# Mutations in an antibody Fv modelled against ENY2

The target is transcription and mRNA export factor ENY2 from Ceratopteris richardii.

Target sequence: MRASVNRPPTPDGDEEKAAEPTLQEIINIKLIESGEKEKLKELLRERLIECGWKDEMKGYCRALTRKRGRADVTLDELIRTITPKGRSSVPDSVKAELLQRIRSFLLSAAL

Starting Fv, with each chain numbered sequentially: VH: EVQLVQSGAEVKKPGASVKVSCKASGYTFTDYVMHWVRQAPGQGLEWMGRIVPRSGITNYAQKFQGRVTMTRDTSISTAYMELSRLRSDDTAVYYCARDYGDYWGQGTLVTVSS VL: QSVLTQPPSVSEAPRQRVTISCSGSSSNIGDFSVHWYQQLPGKAPKLLIYYTDYRSAGVSDRFSGSKSGTSASLAISGLQSEDEADYYCAAYDYSSSERVFGGGTKLTVL

In silico complex, binder last:
């Protein structure tokens, strides 16, 4: 169903936003099409294991399970509780490394 | 400039303990994992374990479990490795290494002899 | 015995190319990147290659890394006398949750 595509354009920015991909979307497509996104995902996985992030999350999961009791915690509840902690616990050095590699990829793609 | 400077050489008798220090400078100490790796004379590299400086969480190689303790003092950007109940085959150079080994300390020779 | 297997030594003439192999398993090289270190006599190891094929800062493009399946390779082209050293591979092994090293390879430039 393409009903949203058929809406008349407004004079300002709605049609431009609806018709043109954002910079973020363009970068994501380039990463996907080149295979670089999968390479970056594997790098991130390895970095998180190596920097101790996985061990820290295991400790956090065990602490939550003890406080609430195993019978009172479902897998879905554990995932929802852990996810914000997981994101905030990624070391800045890991984030900086990923950004540097994305930057290097984009510079090489412009060549 | 990133530097890892280790404590000096030590001579120990069997049964004693040794504690090697590794002082980090030139980077944010709590952002990077610290590994400990040893090398017996004429032998290869042997991983001992690692510590996450921000949390103090450790992971030790099974071979050293129960004999090794890794700690840190974040106020002076220093990691420590303590090995207890020393044996003659613990004679080695002990290295600290950051993360996947992009920087290494100069090494600390520990000699265990009766 | 080391978990990763390297030849104990390799040799080759100056200006030629040599390859150092590193054999592992599905629990390490099969799923994880390989790092390579150069160790000159009496010195600490120095990172050459990390995450399989990225060169460390200041490392000549004569050094390159790759992997296929459960094996990895370090290639050194344009061999020079200063390349004589011991070379180690390393990877994470998820079955033991440890970082594992190869036994090391002594490179001689004849």
């Amino acid at each position: 169903m393409r009903a949203s595509v058929n809406r008349p354009p407004t004079p300002d920015g709605d049609e431009e936003k609806a018709a043109e991909p954002t910079l973020q979307e363009i970068i994501n497509i380039k990463l996907i099409e080149s295979g670089e996104k999968e390479k970056l995902k594997e790098l991130l996985r390895e970095r998180l294991i190596e920097c101790g992030w996985k061990d820290e999350m295991k400790g956090y999961c065990r602490a939550l399970t003890r406080k609430r009791g195993r019978a009172d915690v479902t897998l879905d509840e554990l995932i929802r509780t852990i996810t914000p902690k997981g994101r905030s616990s990624v070391p800045d050095s890991v984030k900086a490394e990923l950004l540097q590699r994305i930057r290097s990829f984009l510079l090489s793609a412009a060549l | 400039e990133v530097q890892l400077v280790q404590s000096g050489a030590e001579v120990k008798k069997p049964g004693a303990s040794v504690k090697v220090s590794c002082k980090a400078s030139g980077y944010t100490f709590t952002d990077y994992v610290m590994h400990w790796v040893r090398q017996a004379p004429g032998q290869g590299l042997e991983w001992m374990g690692r510590i996450v400086p921000r949390s103090g969480i450790t992971n030790y190689a099974q071979k050293f479990q129960g004999r090794v303790t890794m700690t840190r003092d974040t106020s002076i950007s220093t990691a420590y490795m303590e090995l207890s109940r020393l044996r003659s085959d613990d004679t080695a150079v002990y290295y600290c290494a950051r993360d996947y080994g992009d920087y290494w300390g100069q090494g600390t020779l520990v000699t265990v002899s009766s | 015995q080391s978990v990763l297997t390297q030849p104990p030594s390799v040799s080759e003439a100056p200006r030629q190319r040599v390859t150092i192999s590193c054999s592992g398993s599905s629990s390490n090289i099969g799923d994880f990147s390989v790092h390579w270190y150069q160790q000159l006599p009496g010195k600490a190891p120095k990172l050459l290659i990390y995450y399989t094929d990225y060169r460390s800062a200041g490392v000549s493009d004569r050094f390159s890394g790759s992997k296929s399946g459960t094996s990895a390779s370090l290639a050194i082209s344009g061999l020079q006398s200063e390349d004589e050293a011991d070379y180690y591979c390393a990877a994470y092994d998820y079955s033991s949750s440890e970082r594992v090293f190869g036994g090391g390879t002594k490179l001689t430039v004849l």

All structures and effects described here are computed, and none has been measured.

## Heavy D99S

If heavy D99S is applied, predicted binding goes up. In CDR-H3, Asp99 forms a salt bridge with target Arg47, whereas Ser99 only grazes target Glu50. Heavy Tyr32 now packs against Arg47, and heavy Val33 gains a backbone hydrogen bond with Glu50. Removing a negative charge near Glu50 may outweigh the lost bridge. This candidate becomes the parent.

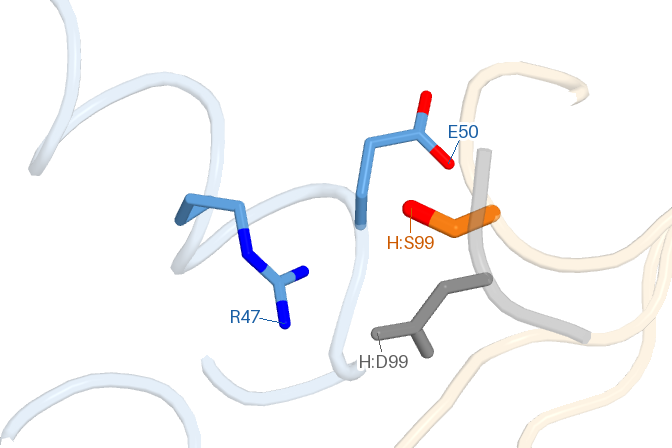
Heavy D99S near target Arg47 and Glu50, with the old side chain gray, the new one orange and target residues blue. In every panel, a dashed line is a polar contact in that particular model; the text goes by what most predictions agree on, which may be fewer bonds.

## Heavy S99N + light F32L

Versus the parent, heavy S99N + light F32L is predicted to bind far worse. Light Phe32 in CDR-L1 lies against target Arg45, Glu46 and Ile49 in the parent, but the candidate has no reliable pose. Neither mutation can be blamed individually.

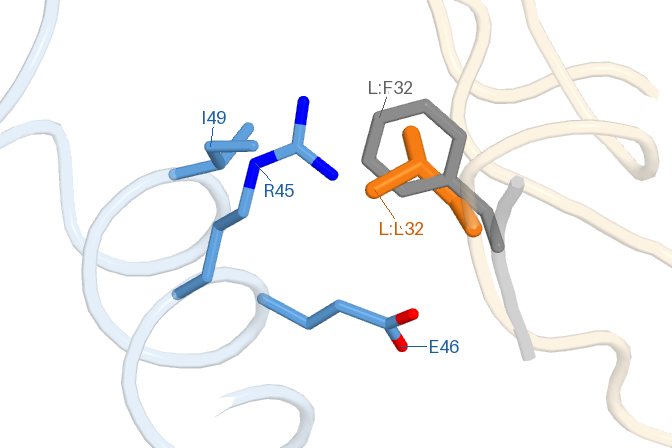
Light F32L with target Arg45, Glu46 and Ile49.

## Light D53Q

Light D53Q is predicted to destabilize the complex severely. Asp53 in CDR-L2 forms a salt bridge with target Lys39, and with glutamine the Fv cannot be placed confidently. Glutamine is polar but uncharged, which suggests that the charge pair matters.

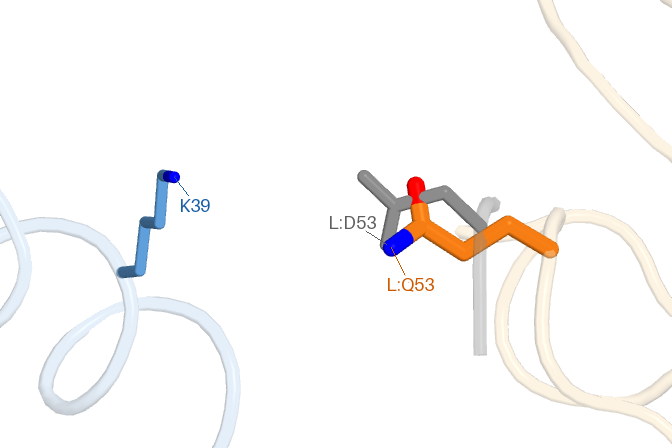
Light D53Q with target Lys39.

## Heavy R54K

With heavy R54K, predicted binding goes down. Arg54 in CDR-H2 brushes target Glu56 and Pro91; lysine brushes only Glu56, and heavy Ser55 stops packing against that residue. Since the charge is retained, arginine's longer reach may be the difference.

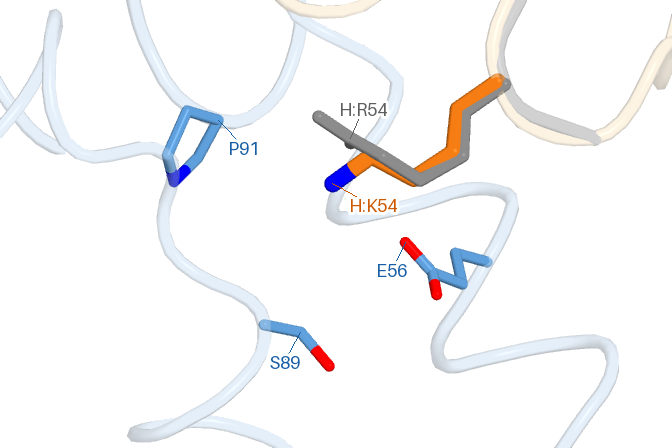
Heavy R54K with target Glu56, Ser89 and Pro91.

## Heavy Y32S + S99D

Heavy Y32S + S99D is expected to bind worse than the parent. Asp99 restores the salt bridge with target Arg47, but Ser32 in CDR-H1 loses tyrosine's packing on that residue. Hydrogen bonds from heavy Val33 and His35 to target Glu50 also disappear. The result fits a preference for serine at 99, although the lost ring may contribute.

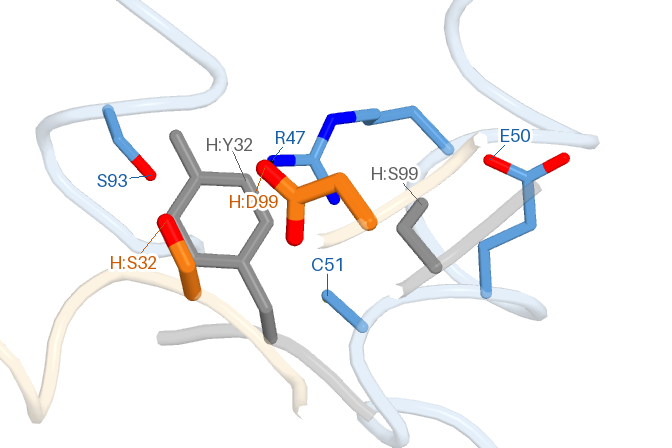
Heavy Y32S + S99D with target Arg47, Glu50, Cys51 and Ser93.

## Heavy D31W

The modelled outcome of heavy D31W is a strongly destabilized complex. Asp31 in CDR-H1 rests against target Pro91 and Ser93 and hydrogen-bonds to the latter. Tryptophan yields no dependable pose, perhaps because it is too bulky for this small polar contact.

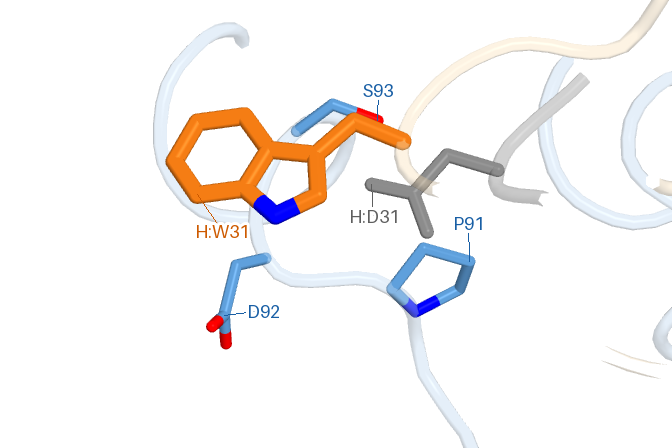
Heavy D31W with target Pro91, Asp92 and Ser93.

## Heavy Y100A + light Y54H

If heavy Y100A + light Y54H is applied, predicted binding falls. Heavy Tyr100 in CDR-H3 grazes target Glu50 and Glu97, and alanine grazes only Glu50. In CDR-L2, His54 trades tyrosine's packing on target Lys39 and Arg101 for a hydrogen bond to Arg101. Heavy Tyr32 also leaves target Arg47. The two mutations' effects cannot be separated.

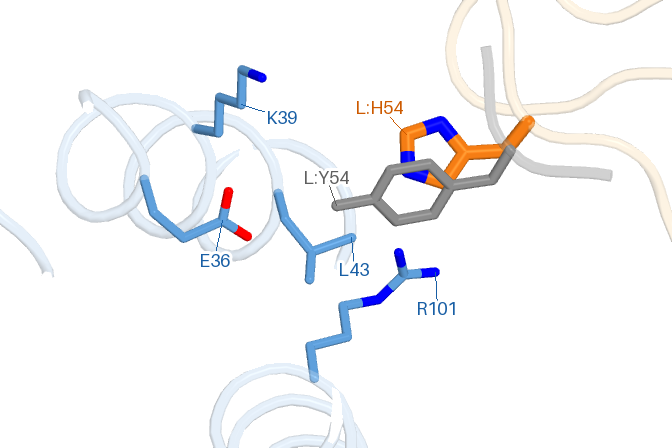
Light Y54H with target Glu36, Lys39, Leu43 and Arg101.

## Heavy V33S + light F32H

Versus the parent, heavy V33S + light F32H is predicted to bind better. In CDR-H1, Val33 packs against target Glu50 and Cys51 and bonds to Glu50 backbone to backbone. Ser33 packs on and hydrogen-bonds to Glu50, and its hydroxyl plausibly suits this acidic neighbour. Light His32 gives up phenylalanine's packing and only skims target Glu42.

The pose shifts: heavy Arg54 now bonds to the backbone of target Cys51, and heavy Ser55 bonds to target Asp55, which loses its salt bridge with heavy Arg50. Neither mutation is tested alone, and both pass into the new parent.

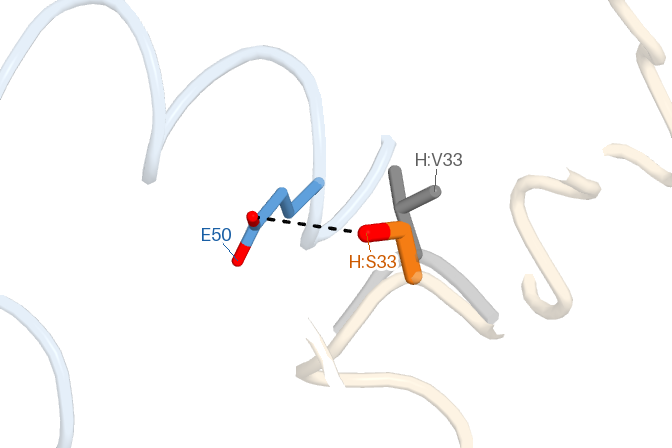
Heavy V33S near target Glu50, with the old binder laid onto the new pose.

## Heavy V52K

Heavy V52K greatly destabilizes the predicted complex. Val52 in CDR-H2 lightly touches target Ile49, Glu50, Gly52 and Asp55, and lysine leaves no credible pose. Despite the nearby acids, there may be too little room for a long side chain.

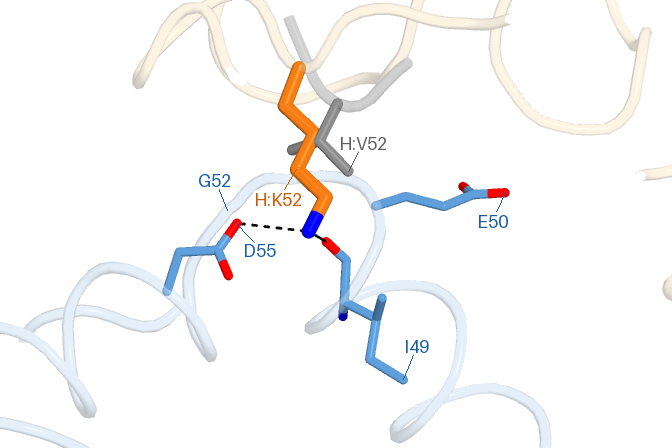
Heavy V52K with target Ile49, Glu50, Gly52 and Asp55.

## Heavy R54W + light D53P

With heavy R54W + light D53P, predicted binding drops sharply. The pair replaces the arginine bonded to the backbone of target Cys51 and the aspartate paired with target Lys39. No reliable pose emerges, and either loss could be responsible.

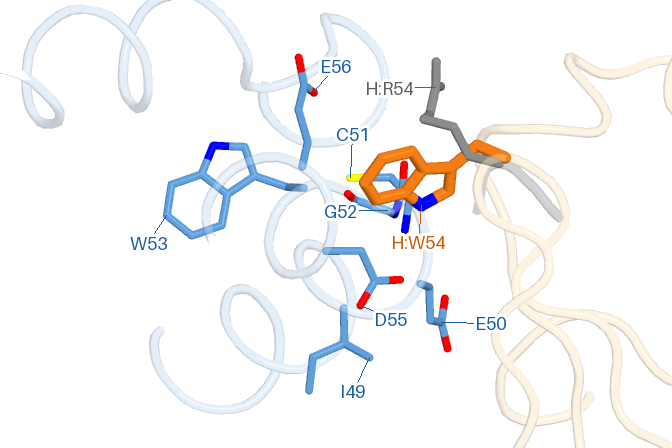
Heavy R54W, laid onto the parent's pose, with target Ile49, Glu50, Cys51, Gly52, Trp53, Asp55 and Glu56.

## Light Y51Q + D53G

Light Y51Q + D53G is expected to bind far worse than the parent. Tyr51 in CDR-L2 covers target Glu42, Leu43 and Glu46, while glutamine keeps only the last two. Gly53 makes no stable contact, so the bridge to target Lys39 is gone. The pose moves, and heavy Arg54 releases target Cys51. The missing charge is a plausible cause, though not isolated here.

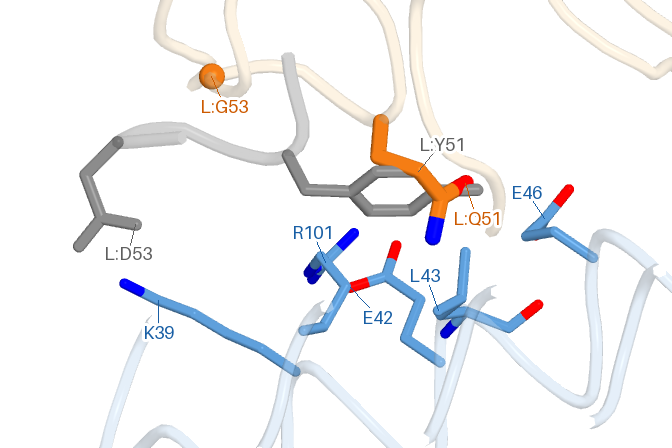
Light Y51Q + D53G with target Lys39, Glu42, Leu43, Glu46 and Arg101.

## Light Y54S

The computed outcome of light Y54S is a much less stable complex. Tyr54 hydrogen-bonds to target Glu36 and packs against Glu36 and Arg101. Serine makes only a hydrogen bond to Arg101, although that alone does not establish the cause.

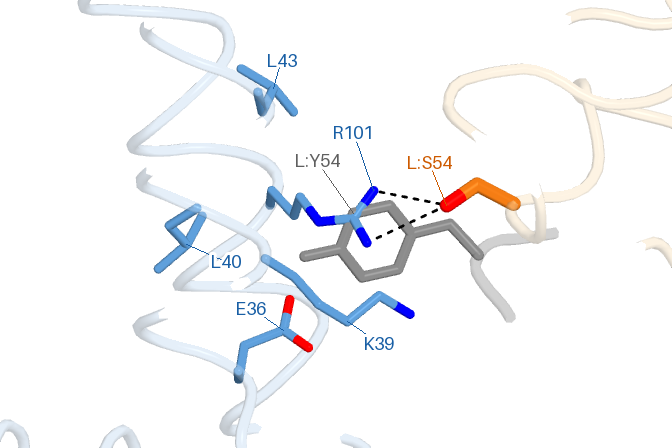
Light Y54S with target Glu36, Lys39, Leu40, Leu43 and Arg101.

## Light Y54G

If light Y54G is applied, predicted binding stays roughly flat. Glycine also loses tyrosine's contacts and scarcely reaches target Arg101. However, light Asp53 gains a salt bridge with Arg101 and packing on target Lys39, which may compensate. Lost ring contacts therefore cannot fully explain the serine result. The parent keeps Tyr54.

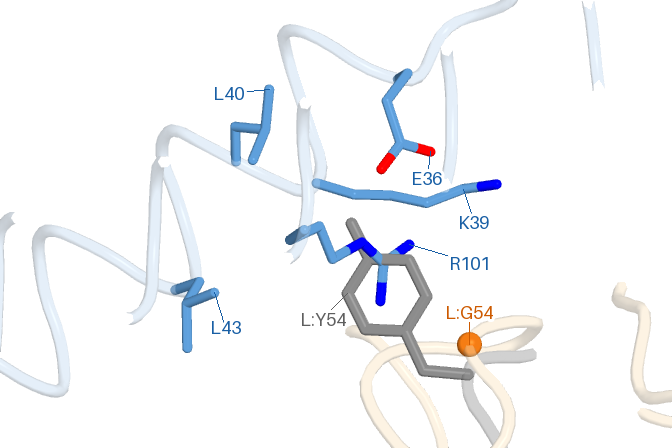
Light Y54G with target Glu36, Lys39, Leu40, Leu43 and Arg101.

## Heavy Y100R

Versus the parent, heavy Y100R is predicted to bind better. Tyrosine's hydrogen bond to target Glu97 becomes a salt bridge. Arg100 also approaches the positively charged target Arg47, but the attraction apparently outweighs this repulsion. The mutation is carried forward.

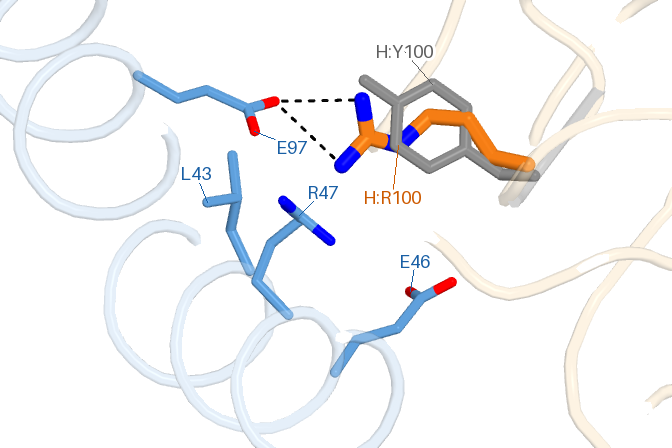
Heavy Y100R with target Leu43, Glu46, Arg47 and Glu97.

## Heavy R100L + light D53W

Heavy R100L + light D53W is predicted to destabilize the complex greatly. Heavy Leu100 packs on target Glu50 and light Trp53 on target Lys39, but the salt bridges to Glu97 and Lys39 are both lost, and the pose shifts. Hydrophobic packing seems a poor substitute for these charge pairs, though their separate contributions are unknown.

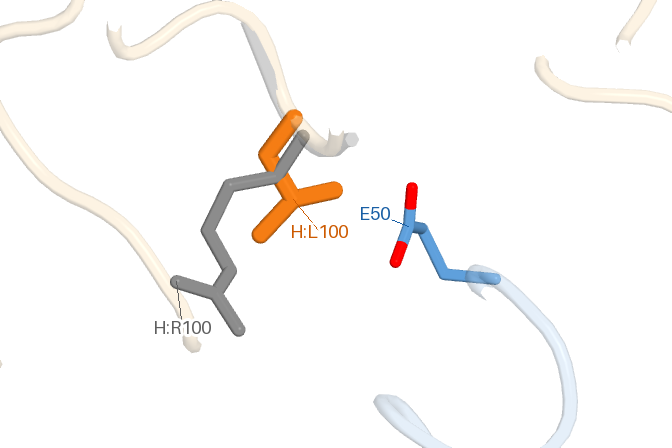
Heavy R100L near target Glu50, with the old binder laid onto the new pose.

## Heavy V52H + R100Y

With heavy V52H + R100Y, predicted binding falls steeply. Where valine makes only glancing contacts, His52 hydrogen-bonds to target Asp55 and the backbone of target Gly52. Tyr100 loses the bridge to target Glu97, the pose shifts, and heavy Arg54 leaves target Cys51. The reversal at 100 probably contributes, and extra bulk at 52 may add to the cost.

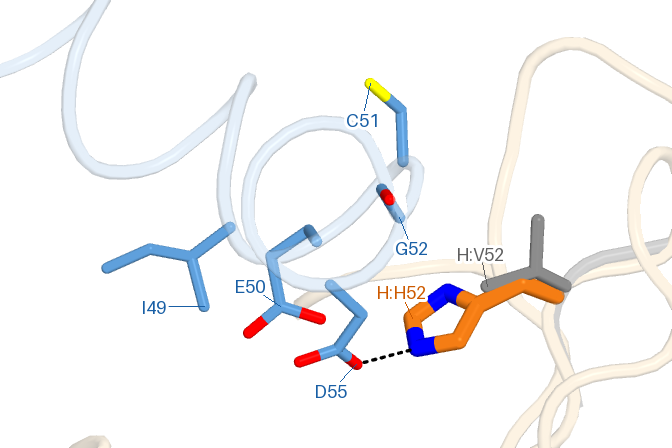
Heavy V52H with target Ile49, Glu50, Cys51, Gly52 and Asp55, with the old binder laid onto the new pose.

## Final design

The best design carries heavy V33S + D99S + Y100R and light F32H. It is predicted to bind far better than the starting Fv, with a confidently modelled interface.

Final sequence: VH: EVQLVQSGAEVKKPGASVKVSCKASGYTFTDYSMHWVRQAPGQGLEWMGRIVPRSGITNYAQKFQGRVTMTRDTSISTAYMELSRLRSDDTAVYYCARSRGDYWGQGTLVTVSS VL: QSVLTQPPSVSEAPRQRVTISCSGSSSNIGDHSVHWYQQLPGKAPKLLIYYTDYRSAGVSDRFSGSKSGTSASLAISGLQSEDEADYYCAAYDYSSSERVFGGGTKLTVL

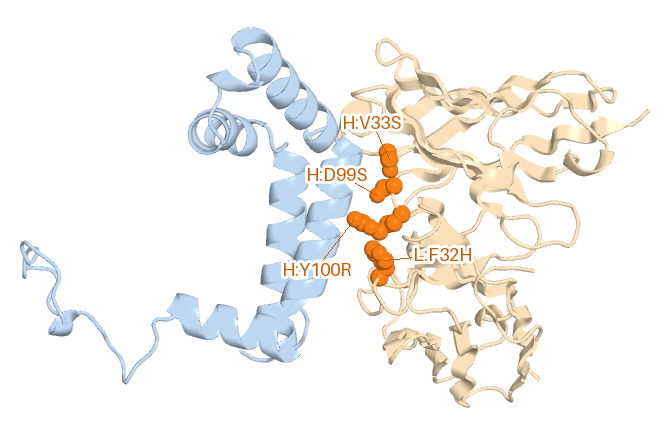
The final complex, with the target pale blue, the binder pale orange and side chains that differ from the start as orange spheres.

## What the predictions favor

The predictions favor complementary charges at two sites: aspartate at light 53 for target Lys39, and arginine at heavy 100 for target Glu97. Between them, target Glu50 takes hydrogen bonds from small, neutral serines at heavy 33 and 99, although the benefit at 33 is seen only together with light F32H.

Arginine at heavy 54 bonds to the backbone of target Cys51, and aspartate at heavy 31 bonds to target Ser93. Tyrosines supply packing: heavy 32 on target Arg47, light 51 on target Glu42 and Leu43, and light 54 on target Glu36, Lys39 and Arg101. At light 54, glycine is tolerated but serine is not.

The predictions argue against removing the charge at light 53, returning aspartate to heavy 99, substituting heavy Arg54 or introducing bulky side chains at heavy 31 and 52. They favor judging each contact in context, since even a salt bridge can be worth giving up.